# Changes to a helical minibinder against a DUF1540 protein

The target, a DUF1540 domain-containing protein from Eubacteriales: MTQVNCAVKGCSYNHNEICYAKRVAIGGKGSTEIKGTCCGTFLNEDVYSNLAEHTDYLSPCDAVTCTVAICRYNAENLCQLQAIQVSGAEETSLYTQTDCLSFKKQQ

The starting minibinder, 78 residues long: NMIYNRSMSYSDYYYKKADEYRKKGNEKLAEVLDMEGDMVSDLSMMAAEEKDPELEKYVLKGIKKLKKIVLDYVKKNQ

Predicted starting complex, target first:
Amino acid sequence: MTQVNCAVKGCSYNHNEICYAKRVAIGGKGSTEIKGTCCGTFLNEDVYSNLAEHTDYLSPCDAVTCTVAICRYNAENLCQLQAIQVSGAEETSLYTQTDCLSFKKQQ
Amino acid sequence: NMIYNRSMSYSDYYYKKADEYRKKGNEKLAEVLDMEGDMVSDLSMMAAEEKDPELEKYVLKGIKKLKKIVLDYVKKNQ
């Protein structure tokens, strides 16, 4: 189970800076730094309203998958951290504008 | 399930577009489109698992709206 703390208030899954997407997929295959990573699960609030505030169908995240193979916390495409931090641009409209701040290059 | 099948056709669309860009050598946009396909698939399955037709309709409406945003991003970045 991995908690996702998220500063992207424009995401429908965000409630009080906690992610309510049951699964989160971190993208940015081939990236070697934080800026190249992203949260592929980002859901534009302008399209869906904040689902986490209005439905019992969502639950806190319990798993994070990740395609960033060089992250030291990635084991077989699963994040091994107990919590991660996601951030994004001030006006995030698409997932490519988000980042996984917890990324650390394997050394 | 008619709503589920329609929603899933959007994920198939995105996967096909991803393959097109991958063949052109644009792996960055291919990944964007693959991830969008995954997101649509996950939303569609979530709504279907709840067995709530109003949620399924709500999700489909959003998927249609999101398509314009995604394609505009792709056009801008190819």

The binder meets the target with its second and third helices. Helix 2 runs from the target's Gly27–Lys29 loop and Tyr95, past its Leu43, to its Tyr57. Helix 3 covers target Val47, Tyr48 and Leu51 and reaches target Leu94 and Thr96.

All structures and binding effects described here are computed, not measured. Each mutant is compared with the parent sequence, meaning the best design up to that point.

## Met35Gly + Tyr58Leu

Binder Met35, in helix 2, rests against target Gly27, Gly40 and Tyr95. Binder Tyr58, in helix 3, contacts target Tyr48 and Leu51 and hydrogen-bonds to the target backbone at Tyr48 and Ser49. Together the changes are predicted to be harmless, but bring no gain and are not kept. Gly35 only grazes target Tyr95, while Leu58 meets target His54. New contacts, such as binder Glu36 with target Tyr95, may offset the losses.

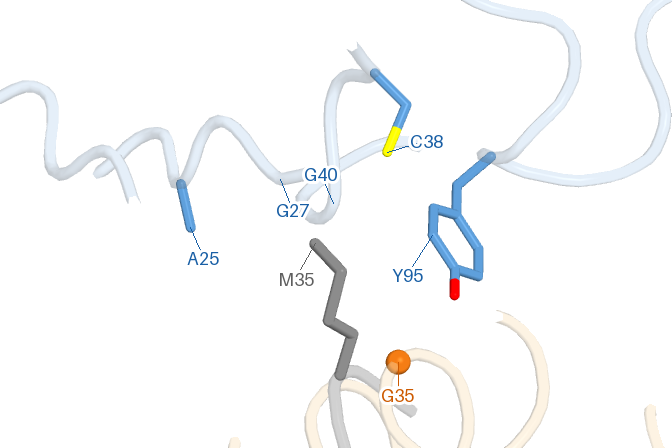
Met35Gly, with the old side chain in gray, the new residue in orange, and target residues including Gly27, Gly40 and Tyr95 in blue. In every panel, a dashed line is a polar contact in that particular model; a bond that most other predictions lack is treated as absent in the text.

## Glu31Tyr

In helix 2, binder Glu31 lies against target Gly28 and Lys29 and hydrogen-bonds to their backbone. Computed binding goes down with tyrosine here. The new side chain cannot be placed reliably, but a plausible cause is the loss of a carboxylate suited to the loop's backbone NH groups.

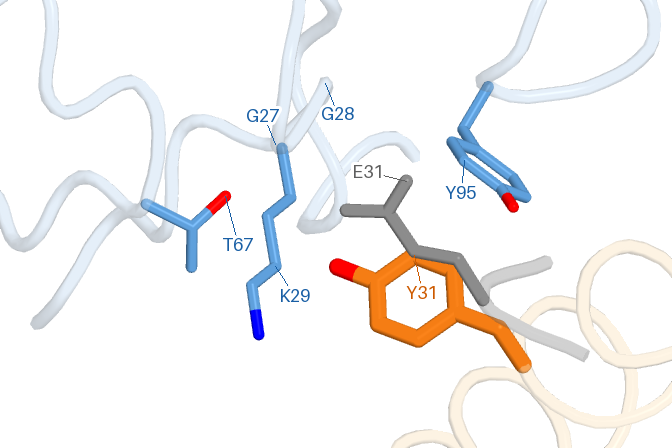
Glu31Tyr beside target Gly27, Gly28, Lys29, Thr67 and Tyr95.

## Leu66Met

Binder Leu66, in helix 3, makes only marginal contact with target Val47. The mutant is expected to be a much stronger binder and becomes the parent sequence. Met66 lies against target Asn44, Val47 and Tyr48, and helix 2 gains contacts with target Thr41, Tyr95 and Thr96. Methionine is longer and more flexible than leucine, which probably lets it reach a surface that the branched side chain misses.

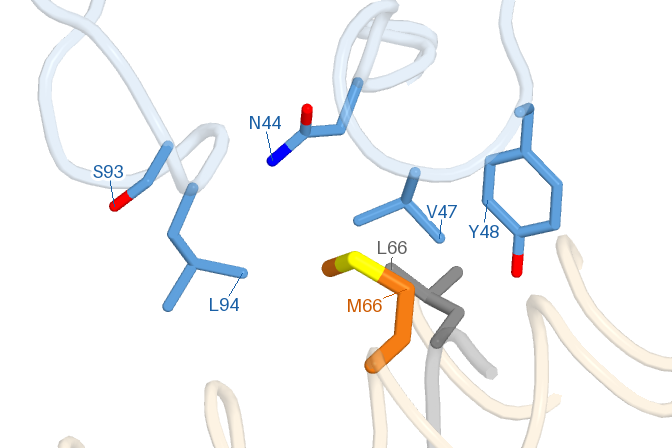
Leu66Met with target Asn44, Val47, Tyr48, Ser93 and Leu94.

## Glu31Ser

In the parent sequence, binder Glu31 spans target Gly27 to Lys29, hydrogen-bonding to that loop's backbone and to target Thr67. The serine mutant ranks lower. Ser31 merely brushes target Tyr95 and appears too short to reach the loop. Since neither a small nor a large neutral replacement serves, glutamate's combination of reach and charge probably matters.

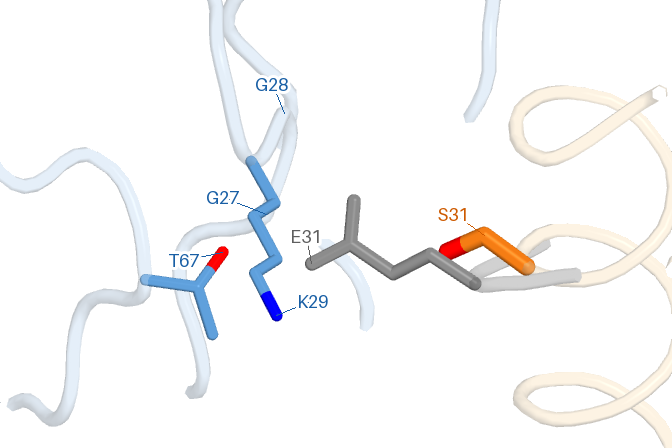
Glu31Ser beside target Gly27, Gly28, Lys29 and Thr67.

## Asp42Glu

Binder Asp42, in helix 2, is just within reach of target Tyr57. Lengthening it leaves computed binding about level, and the parent sequence stands. Glu42 finds no lasting partner, suggesting that this position contributes little.

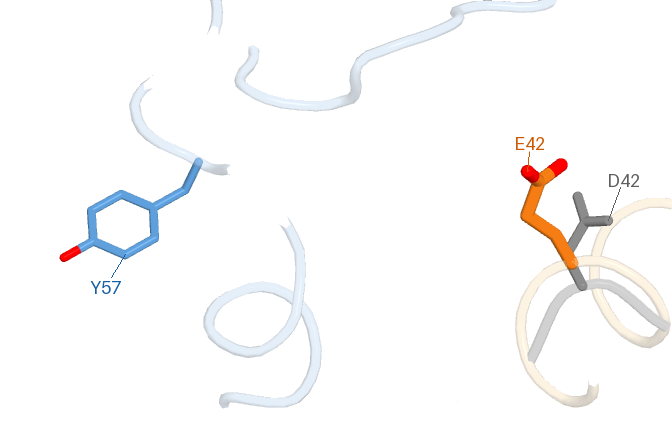
Asp42Glu near target Tyr57.

## Met66Glu

Binder Met66 covers target Asn44, Val47 and Tyr48. Replacing it with glutamate is predicted to be harmful. Glu66 keeps only target Tyr48, to which it adds a hydrogen bond. That bond probably cannot repay the lost nonpolar contact and the cost of drawing a charge out of water.

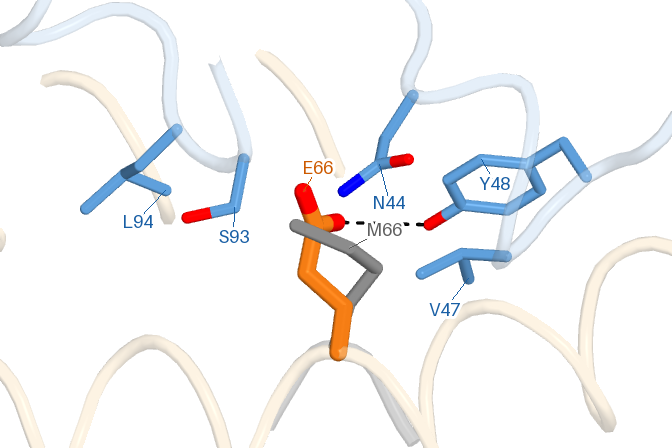
Met66Glu with target residues including Asn44, Val47 and Tyr48.

## Met39Lys + Met66Asp

Binder Met39, in helix 2, touches target Thr41, while binder Met66 sits on target Asn44, Val47 and Tyr48. The double mutant is expected to be a weaker binder. Lys39 hydrogen-bonds to the backbone of target Phe42 and leans on target Leu43, and Asp66 retains only target Tyr48. The result for Met66Glu makes the acid a likely cause, although this mutant does not separate the two changes.

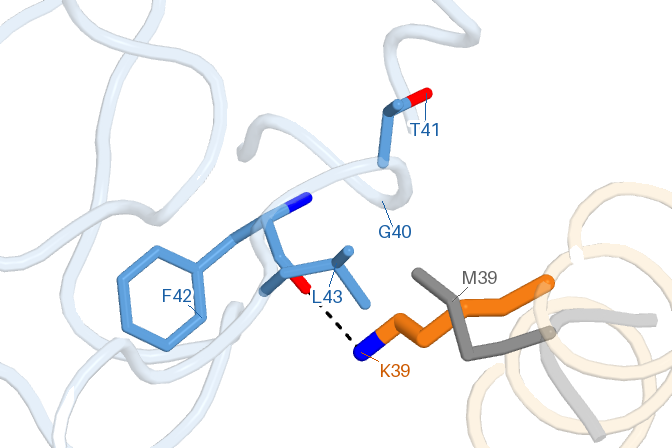
Met39Lys beside target Gly40, Thr41, Phe42 and Leu43.

## Asp42Glu + Met45Phe

On the binder's helix 2, Asp42 skims target Tyr57 and Met45 has no persistent target contact. This mutant ranks about the same as the parent sequence and is not adopted. Here Glu42 does lie against target Tyr57 and hydrogen-bond to it, while Phe45 stays out of the interface. A surface hydrogen bond may add little because water can satisfy both partners.

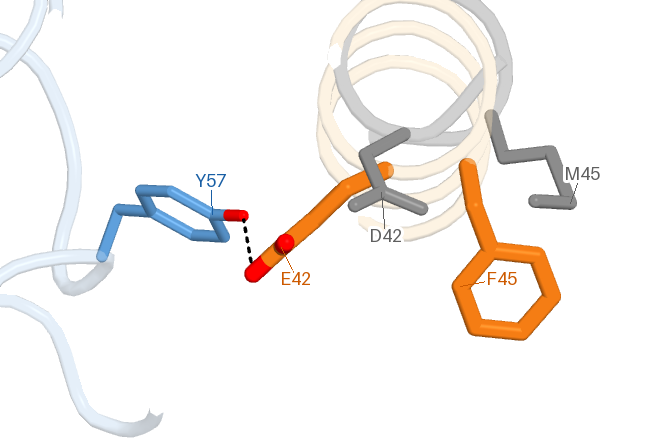
Asp42Glu + Met45Phe with target Tyr57.

## Met46Leu

Binder Met46, in helix 2, reaches target Leu51, Thr55 and Tyr57. Leucine is predicted to be harmless without being an improvement, so methionine stays. Leu46 keeps only the contact with target Tyr57. The wider reach of methionine therefore seems dispensable here.

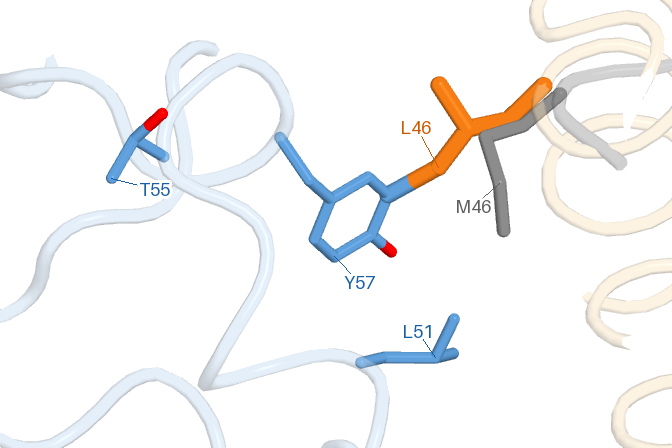
Met46Leu with target Leu51, Thr55 and Tyr57.

## Glu36Asp

Binder Glu36, in helix 2, forms a backbone hydrogen bond with target Tyr95. When it is shortened to aspartate, computed binding goes down sharply. The bond disappears, Asp36 scarcely meets that tyrosine, and binder Met46 loses target Thr55. The charge is unchanged, but aspartate favors helices less than glutamate does, so it may disturb how helix 2 sits on the target.

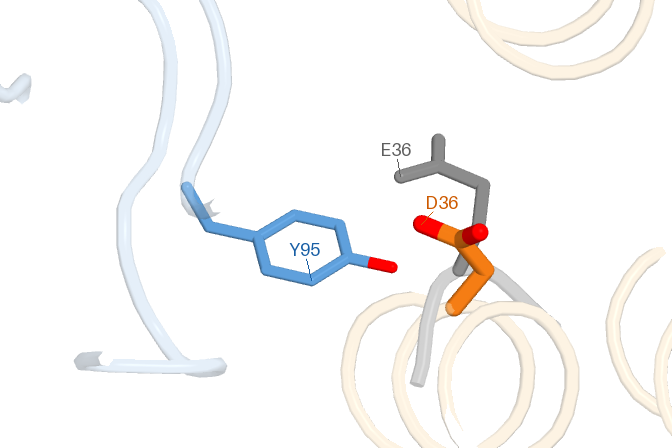
Glu36Asp near target Tyr95.

## Ser9Gly + Ala47Val

Neither binder Ser9, in helix 1, nor binder Ala47, in helix 2, holds a contact with the target. The pair of changes is predicted to be helpful, and both enter the parent sequence. The new residues also stay clear of the target. Elsewhere, binder Glu50 gains target Thr55, while binder Leu43 loses target Leu43 and binder Tyr58 loses target Leu51. These shifts do not explain the gain, and neither change can be credited alone.

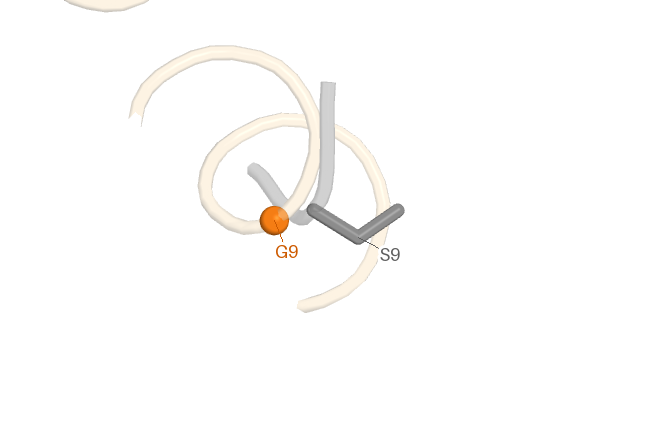
Ser9Gly, with no target residue close enough to be drawn.

## Asp34Tyr

Binder Asp34 lies in helix 2 without a regular partner on the target. The tyrosine mutant ranks lower. Tyr34 has no such partner either, and binder Ile69 loses its contact with target Leu94. The effect is presumably indirect, and its cause is unclear.

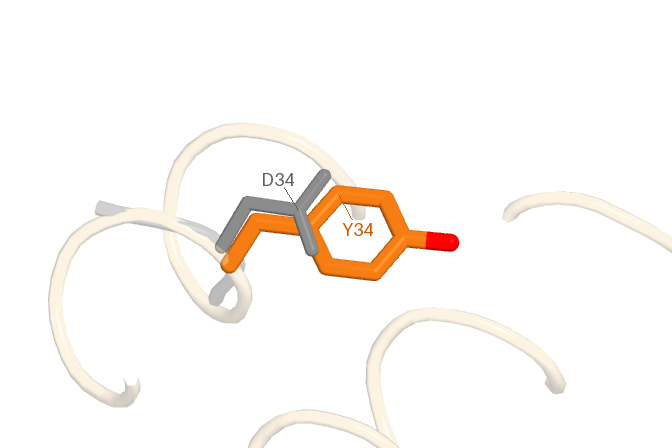
Asp34Tyr, with no target residue near enough to show.

## Ser7Met

Binder Ser7 belongs to helix 1 and lies outside the interface. With methionine here, computed binding goes up greatly, and the change is carried forward. Met7 makes no sustained target contact, but binder Glu49 now rests on target Tyr57 and hydrogen-bonds to it, while binder Met46 releases target Thr55. Methionine favors helices more than serine does and may steady the binder's fold, though the contacts cannot establish this.

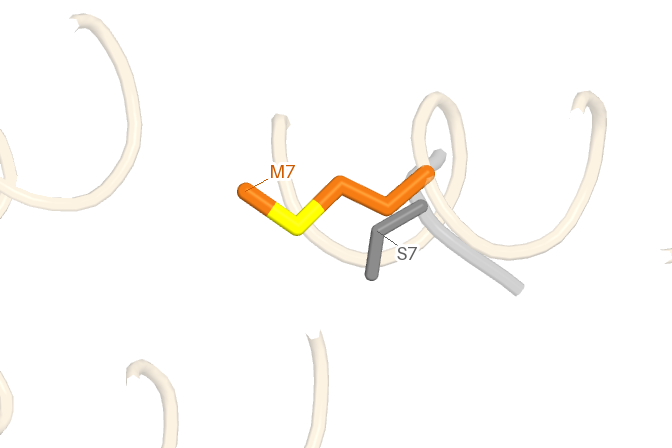
Ser7Met, with no target residue within drawing range.

## Glu27Arg

Binder Glu27, early in helix 2, forms a salt bridge with target Lys29. Reversing its charge is predicted to be very harmful. Arg27 makes only glancing contact with target Lys29 and Gly30, and nearby binder Glu31 loses target Gly27. Replacing attraction with repulsion probably loosens the hold on this loop.

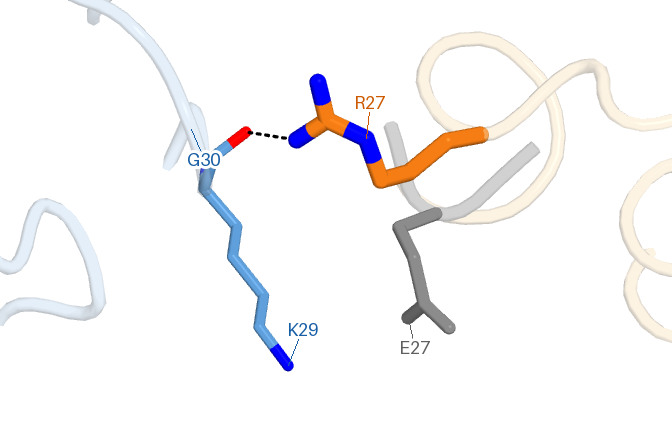
Glu27Arg beside target Lys29 and Gly30.

## Val59Ile

In helix 3, binder Val59 nestles against target Tyr48 and Leu51. The isoleucine mutant ranks far lower. Ile59 keeps only target Leu51, and helix 2 loses contacts with target Thr41 and Thr96 and a hydrogen bond to target Tyr57. Such scattered losses suggest a tight space in which one extra carbon shifts the whole binder.

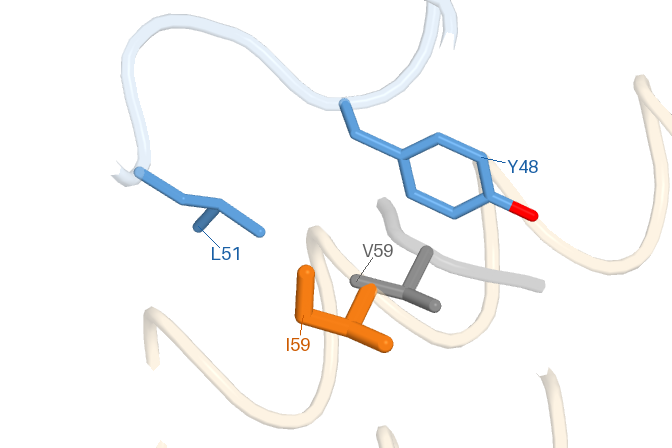
Val59Ile with target Tyr48 and Leu51.

## Tyr58Gln

Binder Tyr58 now lies on target Tyr48 and Ser49 and hydrogen-bonds to the backbone of target Val47. The glutamine mutant is expected to be a much weaker binder. Gln58 bonds to the backbone of target Tyr48 but lacks the ring's packing, and binder Gly62 loses its hydrogen bond to that same residue. Leucine is tolerated here alongside Met35Gly in the starting sequence, so nonpolar bulk may matter more than hydrogen bonding.

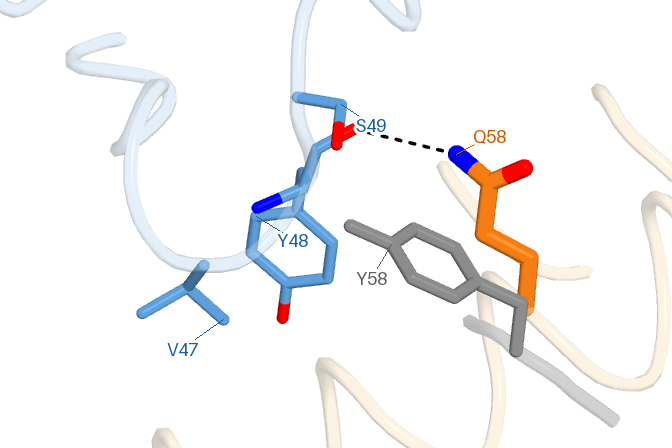
Tyr58Gln with target Val47, Tyr48 and Ser49.

## Ser7Met + Ser9Gly + Ala47Val + Leu66Met

The best design carries these four changes. It ranks far higher than the starting sequence, and its interface is predicted with confidence.

Its sequence: NMIYNRMMGYSDYYYKKADEYRKKGNEKLAEVLDMEGDMVSDLSMMVAEEKDPELEKYVLKGIKKMKKIVLDYVKKNQ

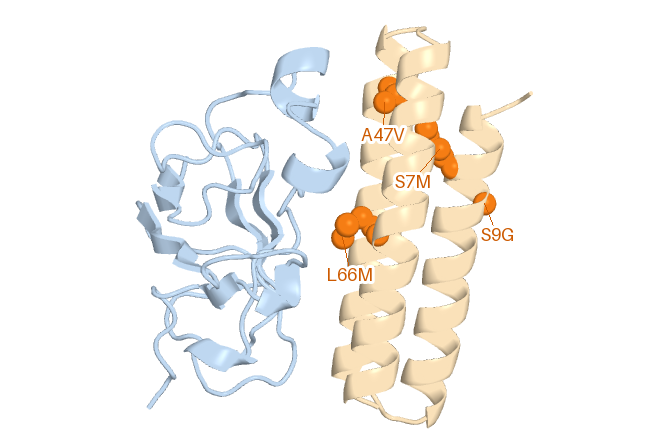
The final complex, with the target in pale blue, the binder in pale orange, and side chains that differ from the start as orange spheres.

## What this target wants from a binder

The predictions favor closely fitted, largely nonpolar side chains around target Val47, Tyr48 and Leu51. On the binder, that means methionine at 66, valine at 59, and tyrosine or perhaps another bulky hydrophobic residue at 58. At the target's Gly27–Lys29 loop they favor glutamates, with binder Glu27 pairing with the lysine and binder Glu31 bonding to the backbone.

Binder Val32, Met35, Ile69 and Tyr73 cover target Leu94 to Thr96, while binder Met46 and Glu49 meet target Tyr57. Binder positions 42 and 46 tolerate conservative changes. Residues outside the final interface matter too: the predictions prefer binder Met7, Asp34, Glu36 and the combination of Gly9 with Val47.

They argue against giving the binder a positive charge at 27, serine or tyrosine at 31, glutamine at 58, or an acid at 66. Even a difference of one carbon, as in Val59Ile or Glu36Asp, can carry a large predicted cost.